Tuning a minibinder against a heme NO-binding protein

The starting design is a helical, 71-residue minibinder that lays its first helix across a heme NO-binding protein from Rhodobacterales.

Target: MLGLVNKAIENFTIDSYGDQFWQDVVQQNPEFELCFELMLKYPDRLTFDLCAALAAALKRPKVDVLEDLGTYLVSHKNGQTLRRLLRFGGESYEAFLISLDELNERSEIALSGLALPALRIERHSGALYHLVVAPEWPGFEAVMIGILRALADDYGALVWIEPIEPLRRMCRIEIKMLDASFSAGRQFVLAAADAAGGDDVGL

Starting design: MSEFKFKSDEEADRVLRKILEQLRRRVKRYRKFGLKFEKLRSLRTLIRKIENYKRVAKRNGGDFKELKKEV

Folding the sequences together gives this model.
């Protein structure tokens, strides 16, 4: 596993739960690093053990924690490079979904040595898609659900996104396009500087 | 392209309620992350639009064409 993945989990944990919480998690296993190196390679098992230790420390289901990681990766300032890479796939949420067939190739070109699980988008009807995810990274499909839901917010699309039963050992995510242009505020969610109004407390 | 249509008012209410619950959880996460380039106000507006859509869908038998006209 490229250290960038472990660094993303480290930053997510610190930004979500604080430095002390991260230190407590790291102390549970001598192989965990307090500060992961971006371009160093680490054993895949270390990444999986880190995710399990994080979920155990939070007393939350691992799938829920990994969905939150997916949300973080495309909504936090530390995730802006990944967000831009994903948004390059299209001007609409549907175009973004179709572009996921090429995500493995785009990620390899953009981040040398990064190997994502194989992804394939299936269009079953005009409004129904399945994202098929290879099972090599346990929980990567939960991360993808978090990304898919957060980018739907970015595009202003009203979309139903849920995991469904695996087929032929491949993980599957069902994506129903309820309204692709639901929010007239899509541009203002994407635009960095222009606000419709002040910040809103109490969401 | 086919427009999505709910089979019933009960299905529309259930689906939109779950989407709202998930969205509200994400908004809490966005706020915690200090989402500075994105306006939390726009996401609150999105929540209000979904709540309005749920109410209108209940009256119109789940037809999204009517939802768009009223929102």
């Amino acid at each position: 596993m490229l250290g960038l993945v472990n660094k993303a989990i480290e930053n997510f944990t610190i930004d979500s739960y604080g430095d002390q919480f991260w230190q407590d998690v790291v102390q549970q296993n001598p192989e965990f690093e307090l500060c992961f190196e971006l371009m160093l390679k680490y054993p895949d098992r270390l990444t999986f053990d880190l995710c399990a230790a994080l979920a155990a420390a939070l007393k939350r289901p691992k799938v829920d924690v990994l969905e939150d990681l997916g949300t973080y990766l495309v909504s936090h300032k530390n995730g802006q490079t990944l967000r831009r890479l994903l948004r390059f796939g299209g001007e609409s949420y549907e175009a973004f979904l179709i572009s996921l067939d090429e995500l493995n190739e785009r990620s390899e070109i953009a981040l040398s040595g990064l190997a994502l699980p194989a992804l394939r988008i299936e269009r079953h009807s005009g409004a129904l898609y399945h994202l098929v995810v290879a099972p090599e990274w346990p929980g990567f499909e939960a991360v993808m659900i978090g990304i898919l839901r957060a980018l739907a917010d970015d595009y202003g699309a009203l979309v139903w996104i849920e995991p469904i039963e695996p087929l032929r050992r491949m993980c599957r995510i069902e994506i129903k396009m309820l309204d692709a242009s639901f929010s007239a505020g899509r541009q203002f969610v994407l635009a960095a500087a222009d606000a419709a109004g002040g910040d809103d407390v109490g969401l | 392209m086919s427009e999505f249509k709910f089979k019933s008012d009960e299905e529309a209410d259930r689906v939109l309620r779950k989407i709202l619950e998930q969205l509200r959880r994400r908004v809490k996460r966005y706020r915690k992350f200090g989402l500075k380039f994105e306006k939390l106000r726009s996401l609150r507006t999105l929540i209000r639009k979904i709540e309005n859509y749920k109410r209108v869908a209940k009256r119109n038998g789940g037809d999204f064409k009517e939802l768009k006209k009223e929102v």

Along that helix, the binder's V15, K18 and I19 gather around target W160. Farther on, R26 and Y30 engage target D153, R29 pairs with target D68, and F33 rests against target Y72 and H76. From the second helix, L46 and K49 meet target F182, while F4 in the opening loop lies against target L178.

Every structure here, and every gain, loss or tie, comes from computation rather than measurement. Each design mutates the best binder so far, called the reference.

1. What does K49A do in the second helix? Prediction: It greatly underperforms the starting design in silico. The long lysine side chain lies against target F182, a contact that alanine is probably too short to keep. The mutant cannot be placed reliably on the target, so this explanation is an inference.

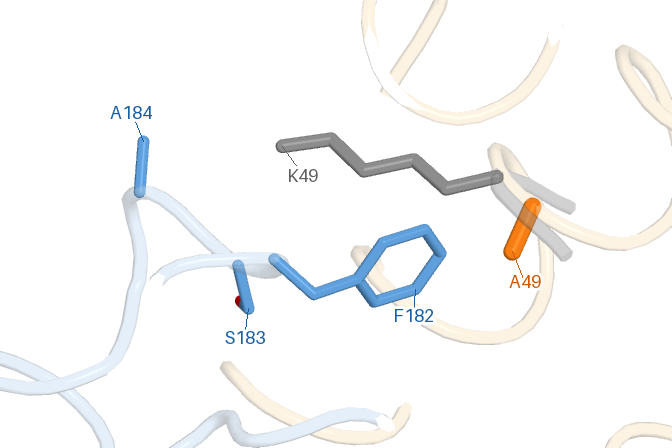
K49A near target F182, S183 and A184, with the old side chain gray, the new one orange and target residues blue. Each close-up shows one of several predicted models, with close polar atoms joined by dashes; the discussion ignores those that don't recur across predictions.

2. How does E38F, earlier in the same helix, compare? Prediction: Predicted affinity decreases, and the reference stands. Neither side chain has a lasting target contact. The binder shifts, gaining a salt bridge from R29 to target E67 but losing one from K18 to target E162, so the effect appears indirect.

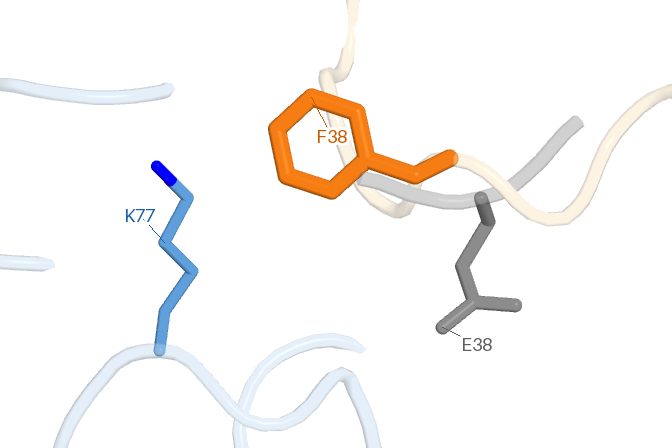
E38F with target K77.

3. What follows when R29D reverses a charge in the first helix? Prediction: The mutation is predicted to weaken binding severely and is dropped. R29 forms a salt bridge with target D68 and a hydrogen bond with target S16. No dependable pose emerges for the mutant, plausibly because aspartate is shorter and would repel the acidic partner.

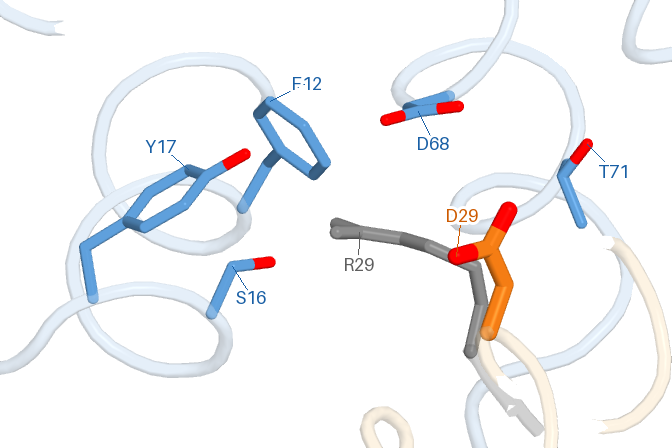
R29D with target S16, D68 and T71.

4. What if F37K replaces an aromatic ring with a charge in the second helix? Prediction: Predicted affinity increases, and this design becomes the reference. Position 37 has no consistent target contact before or after. The pose moves and brings binder R25 near the similarly charged target R60, so the contacts do not explain the gain.

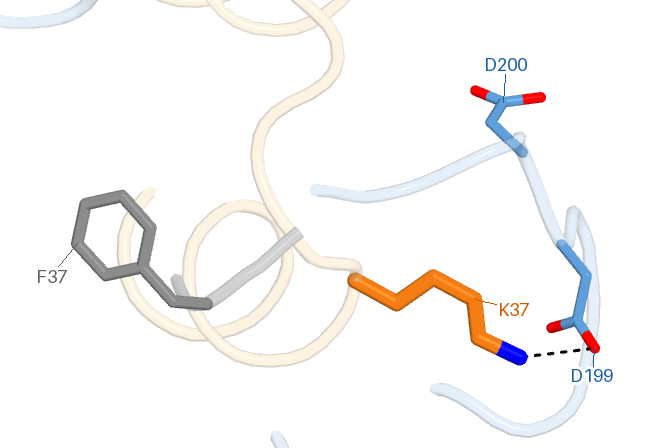
F37K with target D199 and D200.

5. Does the extra carbon of V15I matter in the first helix? Prediction: The mutation is predicted to be harmless here, with no clear benefit, so valine stays. Both side chains lean on target W160, and the binder seems to accommodate the larger one by shifting.

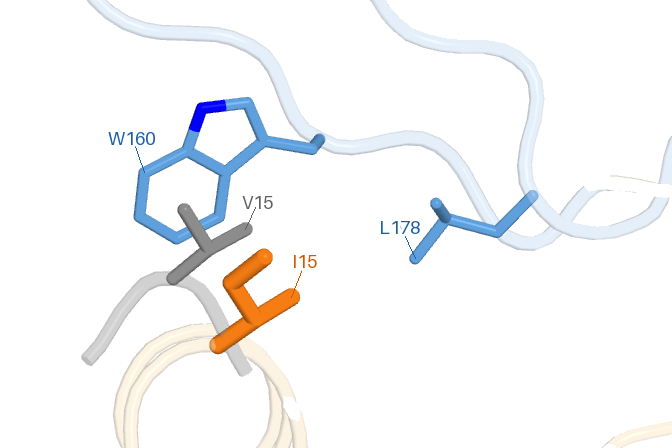
V15I with target W160 and L178.

6. How do Q22L, R25F, R26M and F33M act together in the first helix? Prediction: This design is expected to be a much weaker binder and is set aside. It has no trustworthy pose. In the reference, Q22 hydrogen-bonds to target E162, while R25 and R26 form salt bridges with target E67 and D153. Hydrophobic replacements cannot supply these bonds, and F33M also removes the ring beside target Y72 and H76. No single mutation can be blamed.

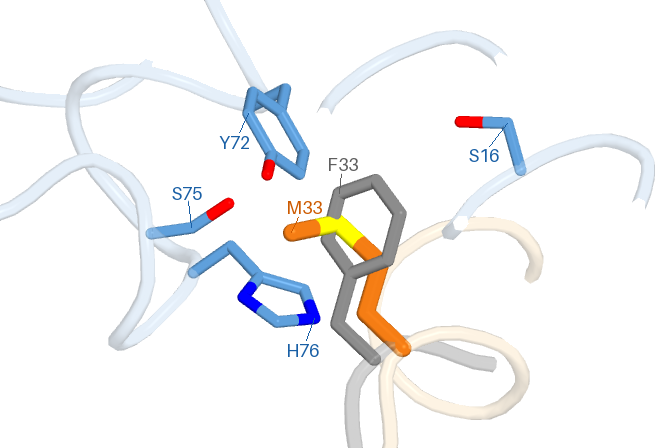
F33M with target Y72, S75 and H76.

7. What comes of pairing F4M in the opening loop with R41Q in the second helix? Prediction: Predicted affinity is essentially unchanged, and neither is kept. F4 touches target A127, K176 and L178, and of these methionine retains only L178. Binder position 41 stays out of regular contact. A flexible hydrophobic side chain may be enough at position 4 in this setting.

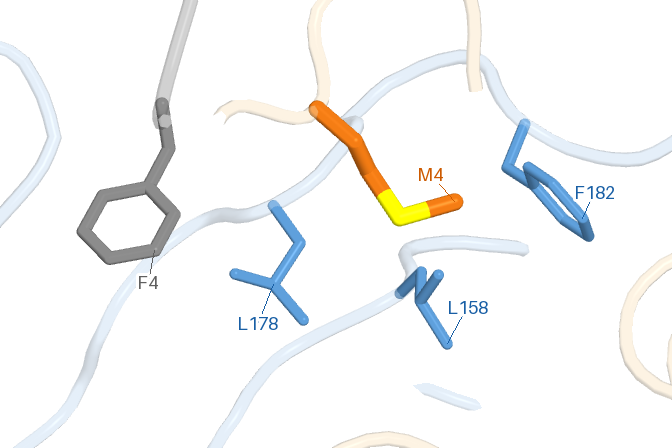
F4M with target L158, L178 and F182.

8. What is the effect of E11Q, R26E and F33I in the first helix, with K49F in the second? Prediction: Predicted affinity decreases sharply, leaving the reference in place. Without a credible new pose, only the old contacts offer clues. R26E puts an acid where arginine pairs with target D153, a likely source of repulsion. F33I and K49F also alter residues that meet target Y72 and F182, respectively, whereas E11 only grazes target K176. Their shares of the loss are unknown.

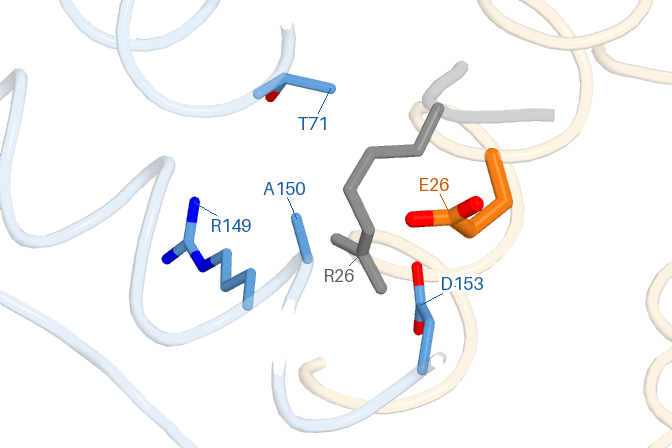
R26E with target T71, R149 and D153.

9. How does the binder respond to the tyrosines of K36Y, L46Y, K49Y and K68Y? Prediction: The set is predicted to be very harmful and is discarded. Its placement on the target is uncertain. In the reference, loop residue K36 has no regular partner, and K68 in the third helix just brushes target D179. L46 and K49 both sit against target F182, so two bulky rings there might crowd the site.

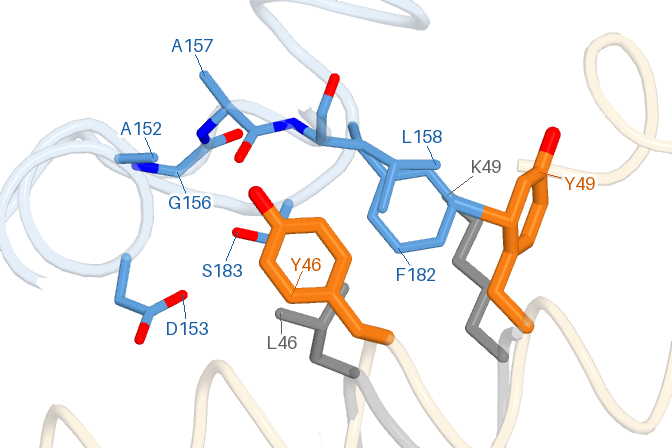
L46Y and K49Y with target D153, L158 and F182.

10. What happens with M1S and L35K in the loops, plus A12W and R31E in the first helix? Prediction: This design outperforms the reference in silico and replaces it. W12 reaches target L178, which alanine does not, and K35 trades leucine's contact with target S75 for a salt bridge to target D154. Binder positions 1 and 31 make little or no contact either way. As the pose adjusts, binder F6 also meets target W160 and K176. Added hydrophobic contact and charge pairing may both contribute.

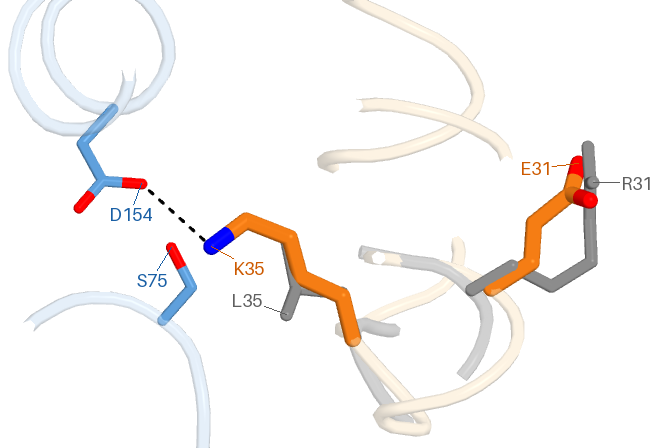
L35K and R31E with target S75 and D154.

11. What do E3N in the opening loop and Y53W in the second helix do together? Prediction: They are predicted to strengthen binding, and both enter the reference. E3 sits near another acid, target D179, whereas neutral N3 hydrogen-bonds to the backbone of target L178. W53 exchanges tyrosine's contact with target F188 for target L158 and F182, and binder K49 settles against that same F182. Relief of repulsion and better hydrophobic fit are both plausible causes.

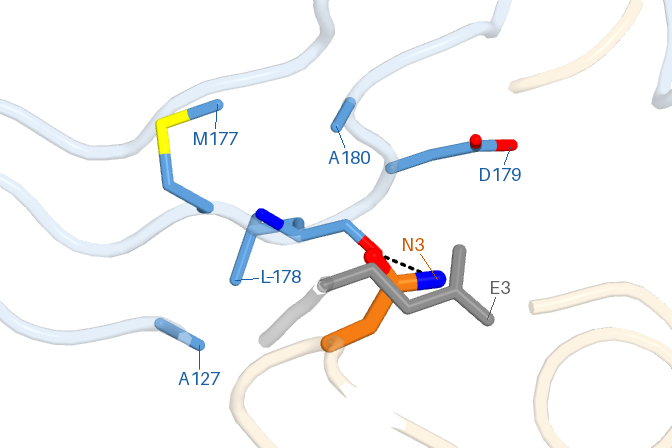
E3N with target M177, L178 and D179.

12. How does V15I fare alongside K49Y? Prediction: The pair greatly underperforms in silico and is not carried forward. I15 still touches target W160, but Y49 meets target F188 in place of F182. The binder shifts, and N3 and F4 lose their hydrogen bonds to the target backbone at L178 and M177. New bonds from K18 and Q22 to target E162 apparently fail to compensate.

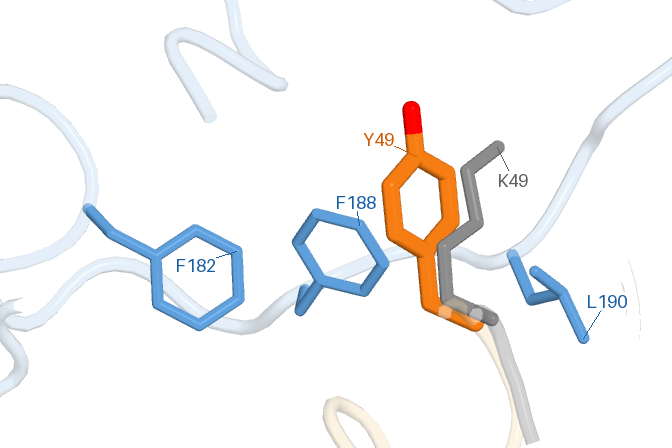
K49Y with target F182, F188 and L190.

13. What does V15I do alone in the current reference? Prediction: Predicted affinity decreases, so V15 remains. Contact with target W160 persists, but the pose shifts and the opening loop again loses those backbone bonds. The same mutation is neutral in design 5, which suggests that its cost depends on the loop's newer arrangement. The steeper fall in design 12 implies that K49Y adds harm of its own.

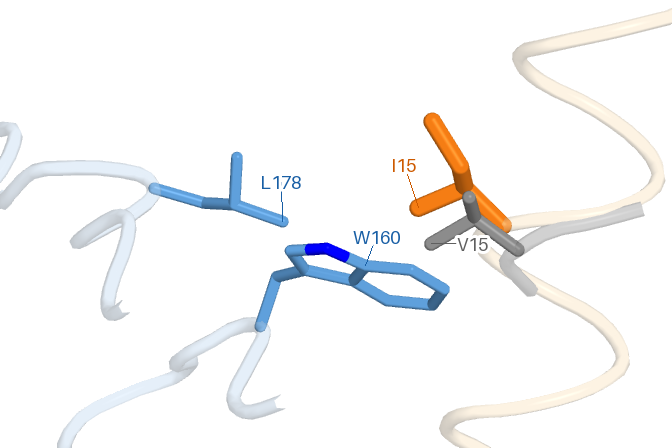
V15I beside target W160 and L178.

14. What if Q22H puts a ring in the first helix? Prediction: The result is expected to be a weaker binder, and glutamine is retained. Histidine rests against target R149 and W160, which glutamine only skims. Elsewhere, however, binder K35 and K39 both let go of target D154. Those polar interactions may be worth more than the added local contact.

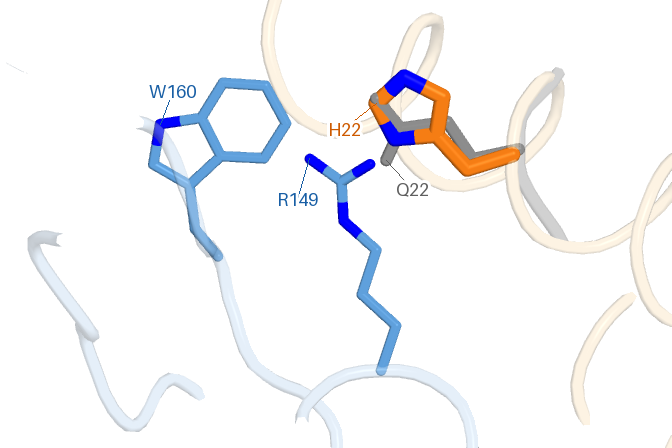
Q22H with target R149 and W160.

15. How do K36Y in the connecting loop and T45I in the second helix compare with the reference? Prediction: They are predicted to weaken binding substantially, and neither is adopted. Y36 gives up lysine's salt bridge to target D200, instead lying against target S75 and H76 and hydrogen-bonding to the S75 backbone. Binder position 45 has no persistent contact in either form. In the shifted pose, R25 and R29 each lose a bond to target D68, so disrupted polar pairing is a reasonable explanation, although the two mutations are not separated.

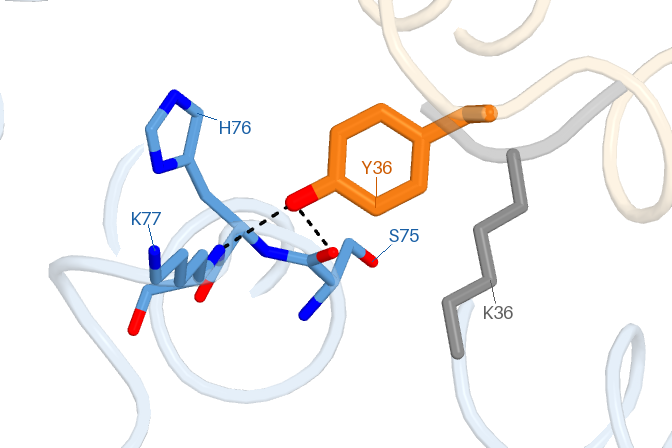
K36Y with target S75, H76 and K77.

The best overall is design 11, which carries M1S, E3N, A12W, R31E, L35K, F37K and Y53W. It far outperforms the starting design in silico, and its interface is modelled with confidence.

Final design: SSNFKFKSDEEWDRVLRKILEQLRRRVKRYEKFGKKKEKLRSLRTLIRKIENWKRVAKRNGGDFKELKKEV

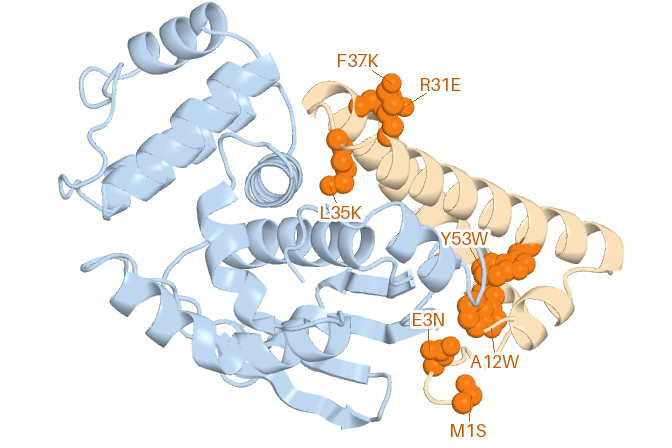
The final complex, with the target pale blue, the binder pale orange and side chains that differ from the start as orange spheres.

The predictions favor a binder that covers the target's hydrophobic L158, W160, L178 and F182. Aromatic side chains at binder positions 4, 6, 12 and 53 do this together with the aliphatic V15, I19 and L46, although methionine appears tolerable at position 4. Lysine is preferred at position 49, and a neutral hydrogen-bonding residue at position 3 fits beside the target backbone.

Across the target's helices, the predictions favor complementary charge: R26 and Y30 at target D153, R25 and R29 at target D68, and K35 and K39 at target D154. Binder F33 adds a ring against target Y72, and K36 reaches target D200 in a loop. Many of these preferences rest on modelled contacts or grouped mutations. The changes to avoid are acidic or hydrophobic replacements for the salt-bridging residues, alanine or aromatic rings at position 49, and added bulk that comes at the cost of hydrogen bonds and salt bridges elsewhere.